Side-chain substitutions in a minibinder against GrpE

The starting design was a 68-residue helical minibinder that laid its first and third helices against the bacterial nucleotide exchange factor GrpE. None of these binders was made or assayed, so structures and binding effects alike are computed predictions.

Target sequence: MTSEQDDTNDQLERSLIDVAVESWRFARLFSRLVNKLDAGESTRYVNQLRYFQKKLEESLDASGLKLVNVEGQPYDPGMAASALNIGDFGPDDELLVDQMVEPIIMGPEGLRKQGTVMLRKVHA

Starting binder: NEEFQKAISKAYQKLQIKNGGKVSKEEEEAIIKRFGLKNLKELFKLIKEYKEKWLERLLKEYKKELNQ

Folding the sequences together gives this model.
């Protein structure tokens, strides 16, 4: 339990977060492809995707990390996510999270990864 | 209090939206004056505190689901 062990654990946690973010991004891409298939063709792939997502979440939870999904929520000024398309809107537009591009990740001591989102107008 | 912090954070967010992400020094000073703040440091402290409360609410909801 030396400072070298603490530094190694911090680096391993950062690596876990990086793998989780990329795994999450791939799972969302895979989901879009599967949604283009006919229902009969897609059932096995949907089940495999759900299993993958479950295992990803379980592995992160075992390390004290939690993925937070804010899709469909109003764009709150306290939300731990930045918006890629913020320049498309006016200051008085009512905005919600249309798509999470990168997940929000919470750790036991607080925020470990700020998310990235695409916004849309509530009435667009 | 939280409602004050939320109002400040919302005003800052509206300027971010207006400017495509950035808030000018002049706009920051206007918020400081509007809300009676001491300086820029207090402005960002209150914004940070509201973000922390937003995250705390998510953690409480997670813990509530585990206890059910």
């Amino acid at each position: 339990m030396t400072s070298e062990q603490d530094d190694t654990n911090d680096q391993l946690e950062r690596s876990l977060i990086d793998v989780a973010v990329e795994s999450w991004r791939f799972a969302r891409l895979f989901s879009r492809l599967v949604n283009k298939l006919d229902a009969g063709e897609s059932t096995r792939y949907v089940n495999q995707l759900r299993y993958f997502q479950k295992k990803l979440e379980e592995s992160l939870d075992a390390s004290g990390l939690k993925l937070v999904n804010v899709e469909g929520q109003p764009y709150d000024p306290g939300m731990a996510a930045s918006a890629l398309n913020i320049g498309d809107f006016g200051p008085d537009d009512e905005l919600l999270v249309d798509q999470m591009v990168e997940p929000i990740i919470m750790g036991p001591e607080g925020l470990r990864k700020q998310g990235t989102v695409m916004l849309r107008k509530v009435h667009a | 209090n939280e409602e004050f912090q939320k109002a400040i954070s919302k005003a800052y967010q509206k300027l971010q939206i207006k400017n495509g992400g950035k808030v000018s020094k002049e706009e920051e000073e206007a918020i400081i004056k509007r809300f009676g703040l001491k300086n820029l440091k207090e402005l960002f402290k209150l914004i940070k505190e509201y973000k922390e409360k937003w995250l705390e609410r998510l953690l409480k909801e997670y813990k509530k689901e585990l206890n059910q």

On the first helix, binder Gln13 hydrogen-bonded to the backbone of target Tyr75, and binder Ile17 sat among target Ile86, Phe89, Gly90, Pro91 and Leu95. On the third, binder Tyr50 and Trp54 covered the target loop from Asp76 to Ala80. Each mutant was built on and compared with the best design so far, called the template. All substitutions were in the binder.

With leucine in place of Ile17 and tyrosine in place of Trp54, the predicted grip was looser. Leucine missed target Phe89 and Gly90, the smaller ring missed target Val70 and Ala80, and binder Gln13 lost its hydrogen bond. Either substitution could have been responsible.

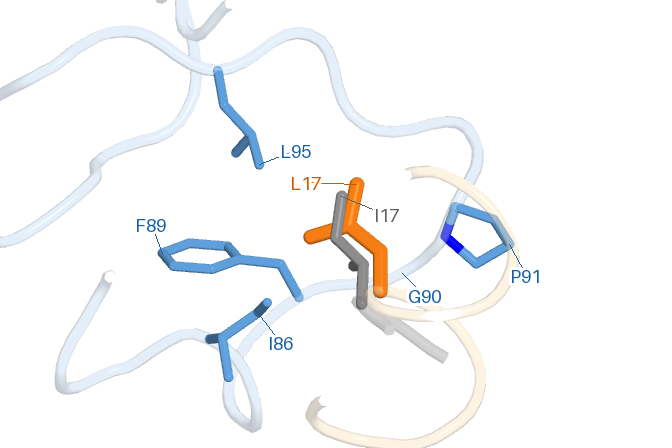
Leucine (orange) in place of Ile17 (gray), with target residues including Ile86, Phe89 and Pro91 in blue. Here and below, any dashes link polar atoms that lie close in one sampled model; the discussion ignores those that don't recur across predictions.

For valine in place of Gln13 and proline in place of Gly20, the computed verdict was worse binding. Valine still touched target Pro77, but its side chain could not hydrogen-bond to target Tyr75. Proline's contact with target Gly87 apparently did not compensate.

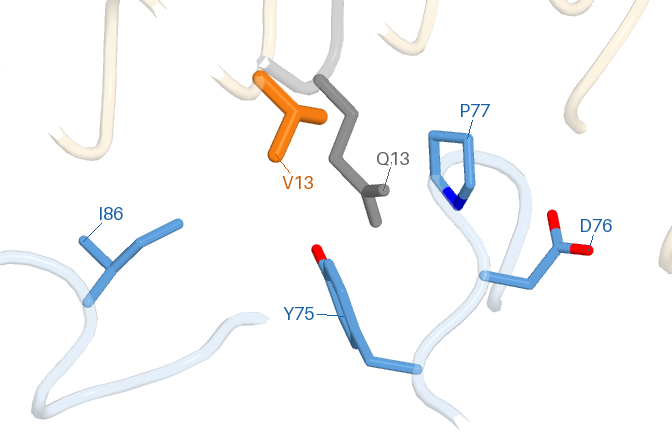
Valine in place of Gln13, with target Tyr75 and Pro77.

Predicted affinity with glutamine in place of Leu55 and phenylalanine in place of Leu66 improved, and this mutant became the template. Glutamine stayed against target Leu111 but left Met106, while binder position 66 had no stable contact before or after. The contacts did not explain the gain.

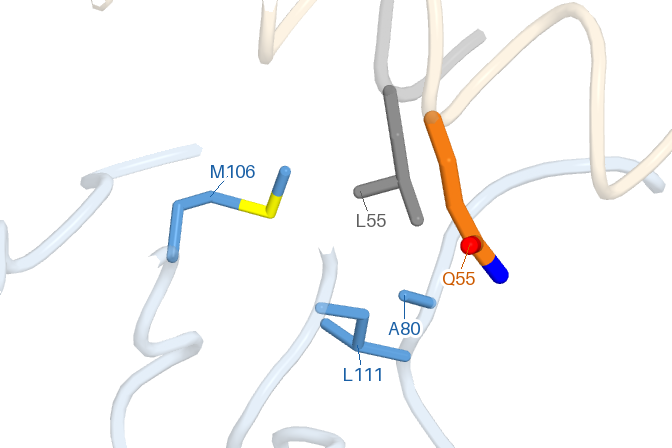
Glutamine in place of Leu55, with target Ala80, Met106 and Leu111.

Putting methionine in place of Leu59 and aspartate in place of Tyr62 greatly weakened modelled binding. The tyrosine had hydrogen-bonded to the backbone of target Gly64 and rested on Lys66, Gly107 and Pro108 of the target. The short aspartate held none of these. The binder shifted, and methionine met target Lys66 and Met106.

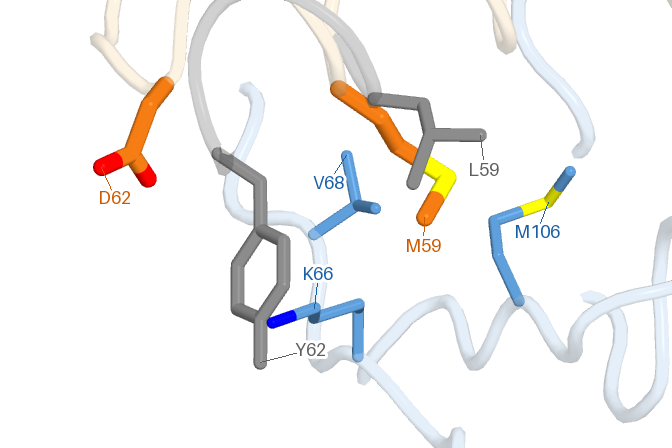
Methionine in place of Leu59 and aspartate in place of Tyr62, with target Lys66, Val68 and Met106, the old binder overlaid on the new pose.

A mutant with aspartate in place of both Glu27 and Tyr62 was predicted to hold more loosely. Binder position 27 made no lasting contact either way, so losing the tyrosine's packing and hydrogen bond was the likelier cause. The salt bridge from binder Glu65 to target Lys66 also disappeared.

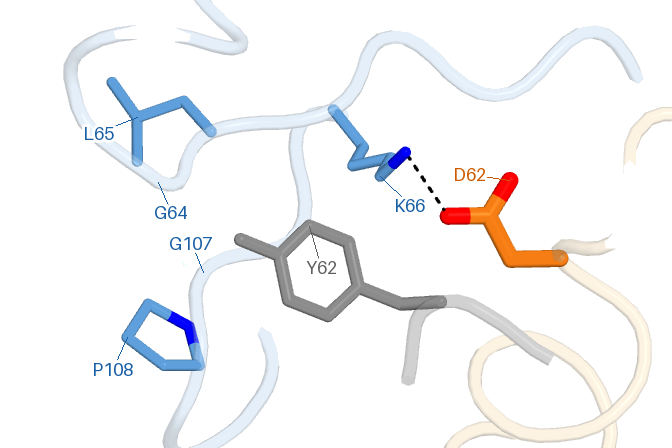
Aspartate in place of Tyr62, with target Gly64, Lys66 and Pro108.

Leucine in place of Ile17 with glutamate in place of Leu59 came out far worse in predicted binding. Leucine again missed target Phe89 and Gly90. Position 59 traded target Pro108 for Met106 and Gly110, plausibly poor company for a charge.

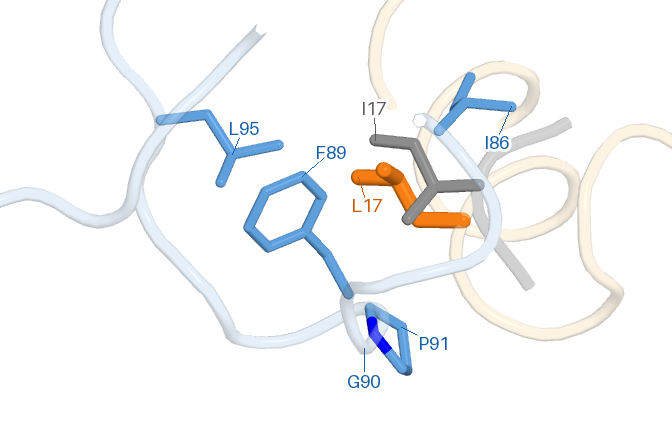
Leucine in place of Ile17, with target Phe89, Gly90 and Leu95.

Expected affinity fell with tyrosine in place of Gln13 and arginine in place of Tyr50. Arginine formed a salt bridge with target Asp76 but gave up the ring's packing against target Pro77, and position 13 lost its bond to target Tyr75. The new charge pair seemingly could not cover those losses.

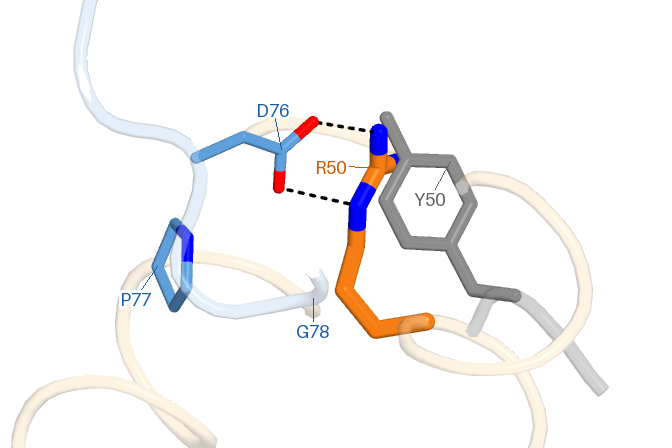
Arginine in place of Tyr50, with target Asp76, Pro77 and Gly78.

Arginine in place of Lys14 and leucine in place of Ile17 sharply weakened predicted binding. Arginine touched target Pro91 as lysine had. As in both earlier Leu17 mutants, target Phe89 and Gly90 were released and binder Gln13 lost its hydrogen bond, suggesting that isoleucine's branching close to the backbone helped seat this helix.

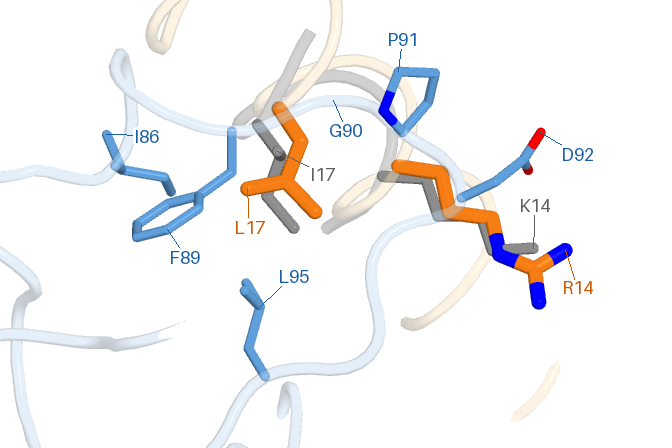
Leucine in place of Ile17 and arginine in place of Lys14, with target Phe89, Pro91 and Asp92.

With threonine in place of Ile17 and aspartate in place of Leu58, the modelled grip was far looser. No reliable bound arrangement emerged. Both original side chains had met nonpolar surface, the leucine at target Val68 and Met106, where polar replacements would probably be costly to bury.

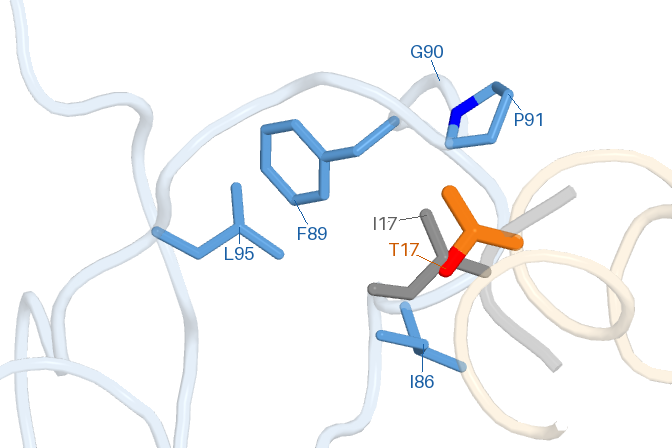
Threonine in place of Ile17, with target Ile86, Phe89 and Leu95.

The computed verdict on isoleucine in place of Lys10 and tyrosine in place of Lys14 was much worse binding. The lysines had leaned on target Pro77 and Pro91, respectively. The mutant could not be placed with confidence, leaving the cause unclear.

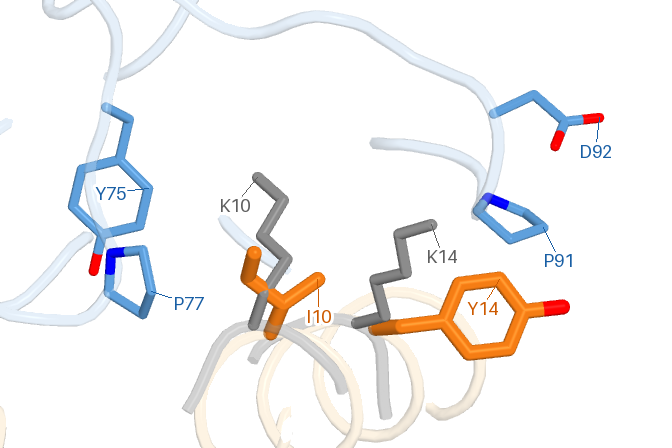
Tyrosine in place of Lys14 and isoleucine in place of Lys10, with target Pro77, Pro91 and Asp92.

Predicted affinity dropped steeply with leucine in place of Trp54 and glutamine in place of Leu59. This binder's position was also uncertain. Leucine probably could not match the broad ring that had spanned target Val70, Asp76, Gly78, Met79 and Ala80, although the other substitution, beside target Pro108, may have contributed.

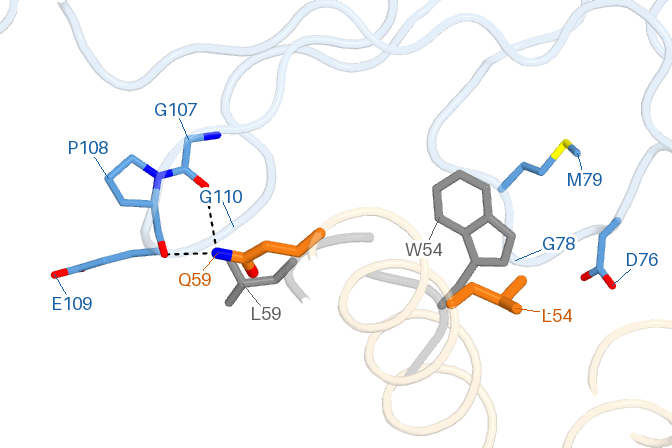
Leucine in place of Trp54 and glutamine in place of Leu59, with target Asp76, Met79 and Pro108.

Leucine in place of Lys51 and tyrosine in place of Gln55 severely weakened computed binding. The original residues had touched target Gly78 and Leu111, respectively. A bulky ring might have crowded the interface, but there was no trustworthy complex to check.

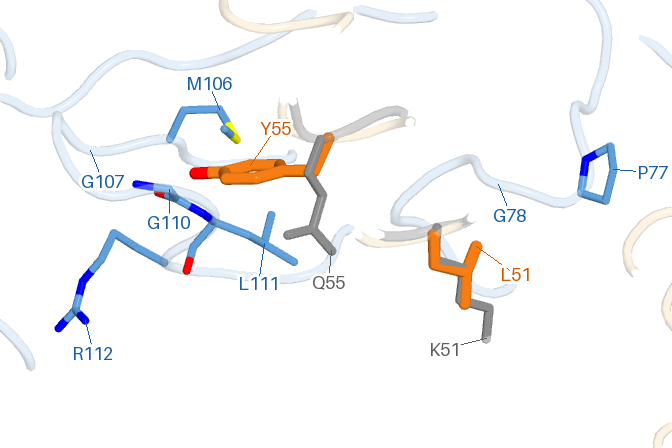
Tyrosine in place of Gln55 and leucine in place of Lys51, overlaid on the earlier pose, with target Gly78, Met106 and Leu111.

The mutant carrying arginine in place of Lys10 and alanine in place of Gln55 had a looser predicted hold. Arginine kept target Pro77, while alanine touched target Met106 instead of Leu111. The cost may have been indirect, since packing was lost between binder Ile17 and target Leu95, and between binder Tyr50 and target Asp76.

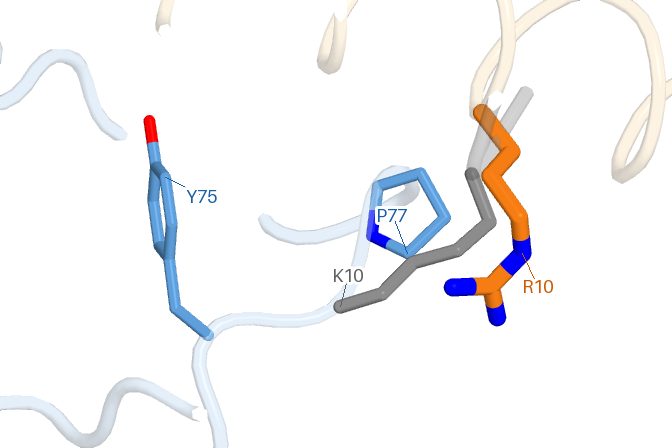
Arginine in place of Lys10, with target Tyr75 and Pro77.

For serine in place of Lys6 and arginine in place of Glu65, the prediction was far worse binding. The lysine had only grazed the target, but the glutamate had formed a salt bridge with target Lys66. Arginine put like charges together there, a likely penalty, and binder Gln13 also lost its hydrogen bond.

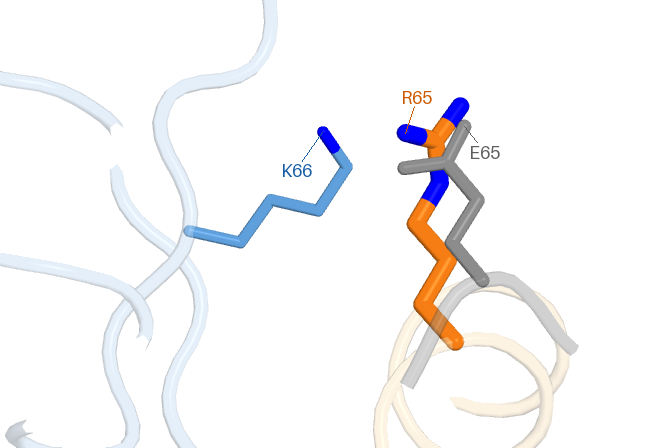
Arginine in place of Glu65, with target Lys66.

Modelled affinity rose with methionine in place of Leu59 and glycine in place of Lys64, and both entered the template. Position 59 moved from target Pro108 to Lys66 and Met106, glycine brushed target Glu57, and binder Tyr62 gained target Val68 and a hydrogen bond to the backbone of target Asn69. Neither substitution was isolated, but the result suggested that the earlier Met59 mutant had suffered mainly from losing Tyr62.

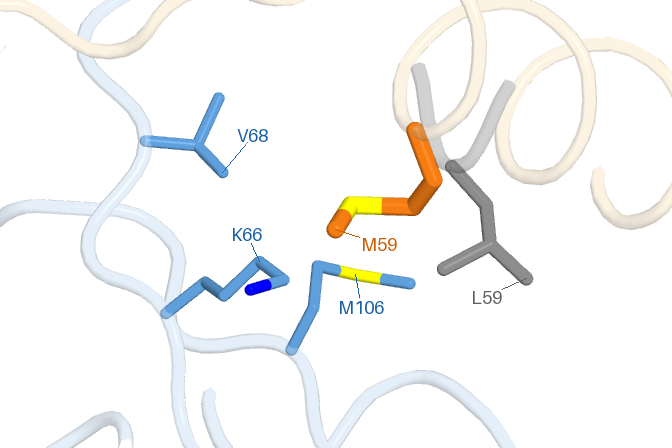
Methionine in place of Leu59, with target Lys66, Val68 and Met106, the old binder overlaid on the new pose.

Valine in place of Ser9 and tryptophan in place of Lys14 greatly weakened expected binding. Valine stayed on target Pro77. Tryptophan gave up a salt bridge to target Asp92 and spread over target Ile86, Phe89, Gly90 and Pro91. The binder shifted and its Ile17 lost part of that patch, as though the two side chains competed for it.

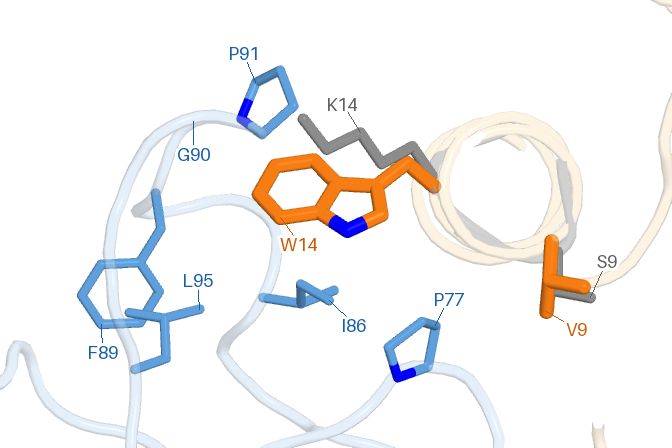
Tryptophan in place of Lys14 and valine in place of Ser9, with target Pro77, Phe89 and Pro91, the old binder overlaid on the new pose.

With aspartate in place of Glu27 and valine in place of Leu58, the predicted grip was tighter, and both were carried forward. Valine kept leucine's nonpolar contact with target Val68, position 27 stayed off the interface, and binder Lys14 lost its salt bridge. These contacts offered no clear reason for the improvement.

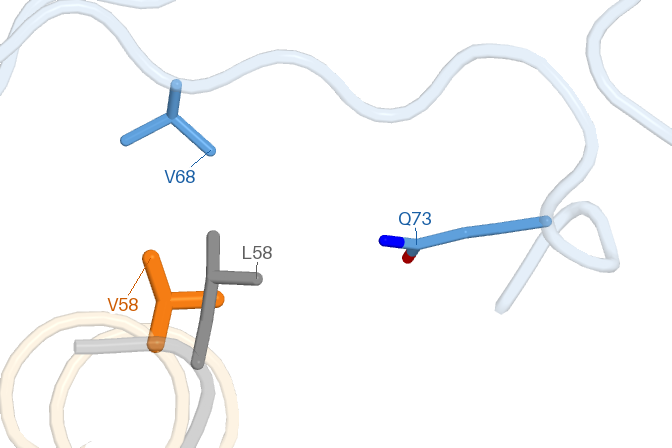
Valine in place of Leu58, with target Val68 and Gln73.

The verdict on leucine in place of Gln13 and phenylalanine in place of Tyr50 was far worse predicted binding. Much of the packing survived, but the hydrogen bonds to target Tyr75 and Asp76 were gone. One or both probably mattered, and a new bond from binder Gln55 to the backbone of target Leu111 did not rescue the mutant.

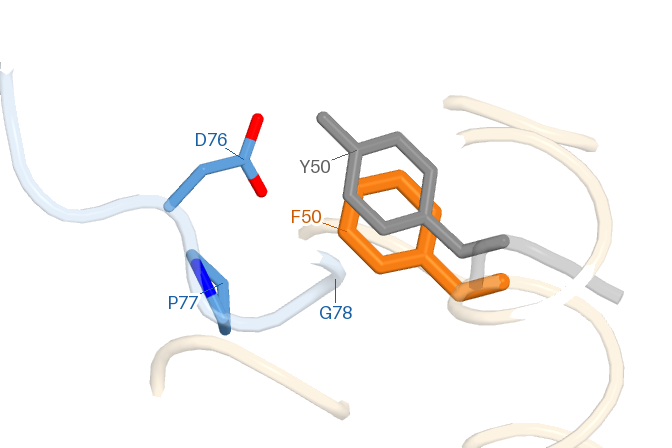
Phenylalanine in place of Tyr50, with target Asp76, Pro77 and Gly78.

The best design overall carried Asp27, Gln55, Val58, Met59, Gly64 and Phe66. It was predicted to bind far better than the starting design, with a confidently modelled interface that included a salt bridge from binder Arg57 to target Asp76.

Final binder: NEEFQKAISKAYQKLQIKNGGKVSKEDEEAIIKRFGLKNLKELFKLIKEYKEKWQERVMKEYKGEFNQ

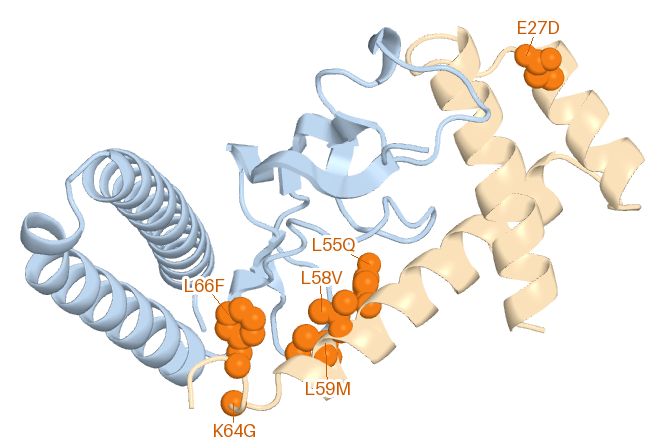
The final complex, with the target pale blue, the binder pale orange and side chains that differ from the start as orange spheres.

The predictions favored a binder with isoleucine at 17 for the patch around target Phe89, tryptophan at 54 across the loop around target Met79, and hydrogen-bonding Gln13 and Tyr50 facing target Tyr75 and Asp76. Farther along the third helix, they favored nonpolar side chains at 58 and 59 and tyrosine at 62, covering target Lys66, Val68 and Met106. Because substitutions came in pairs, these preferences remain inferences. The things to avoid appeared to be leucine at 17, large aromatics at 14, smaller residues at 54, acids at 58, 59 or 62, a positive charge beside target Lys66, and giving up the hydrogen bonds at 13 and 50 for packing alone.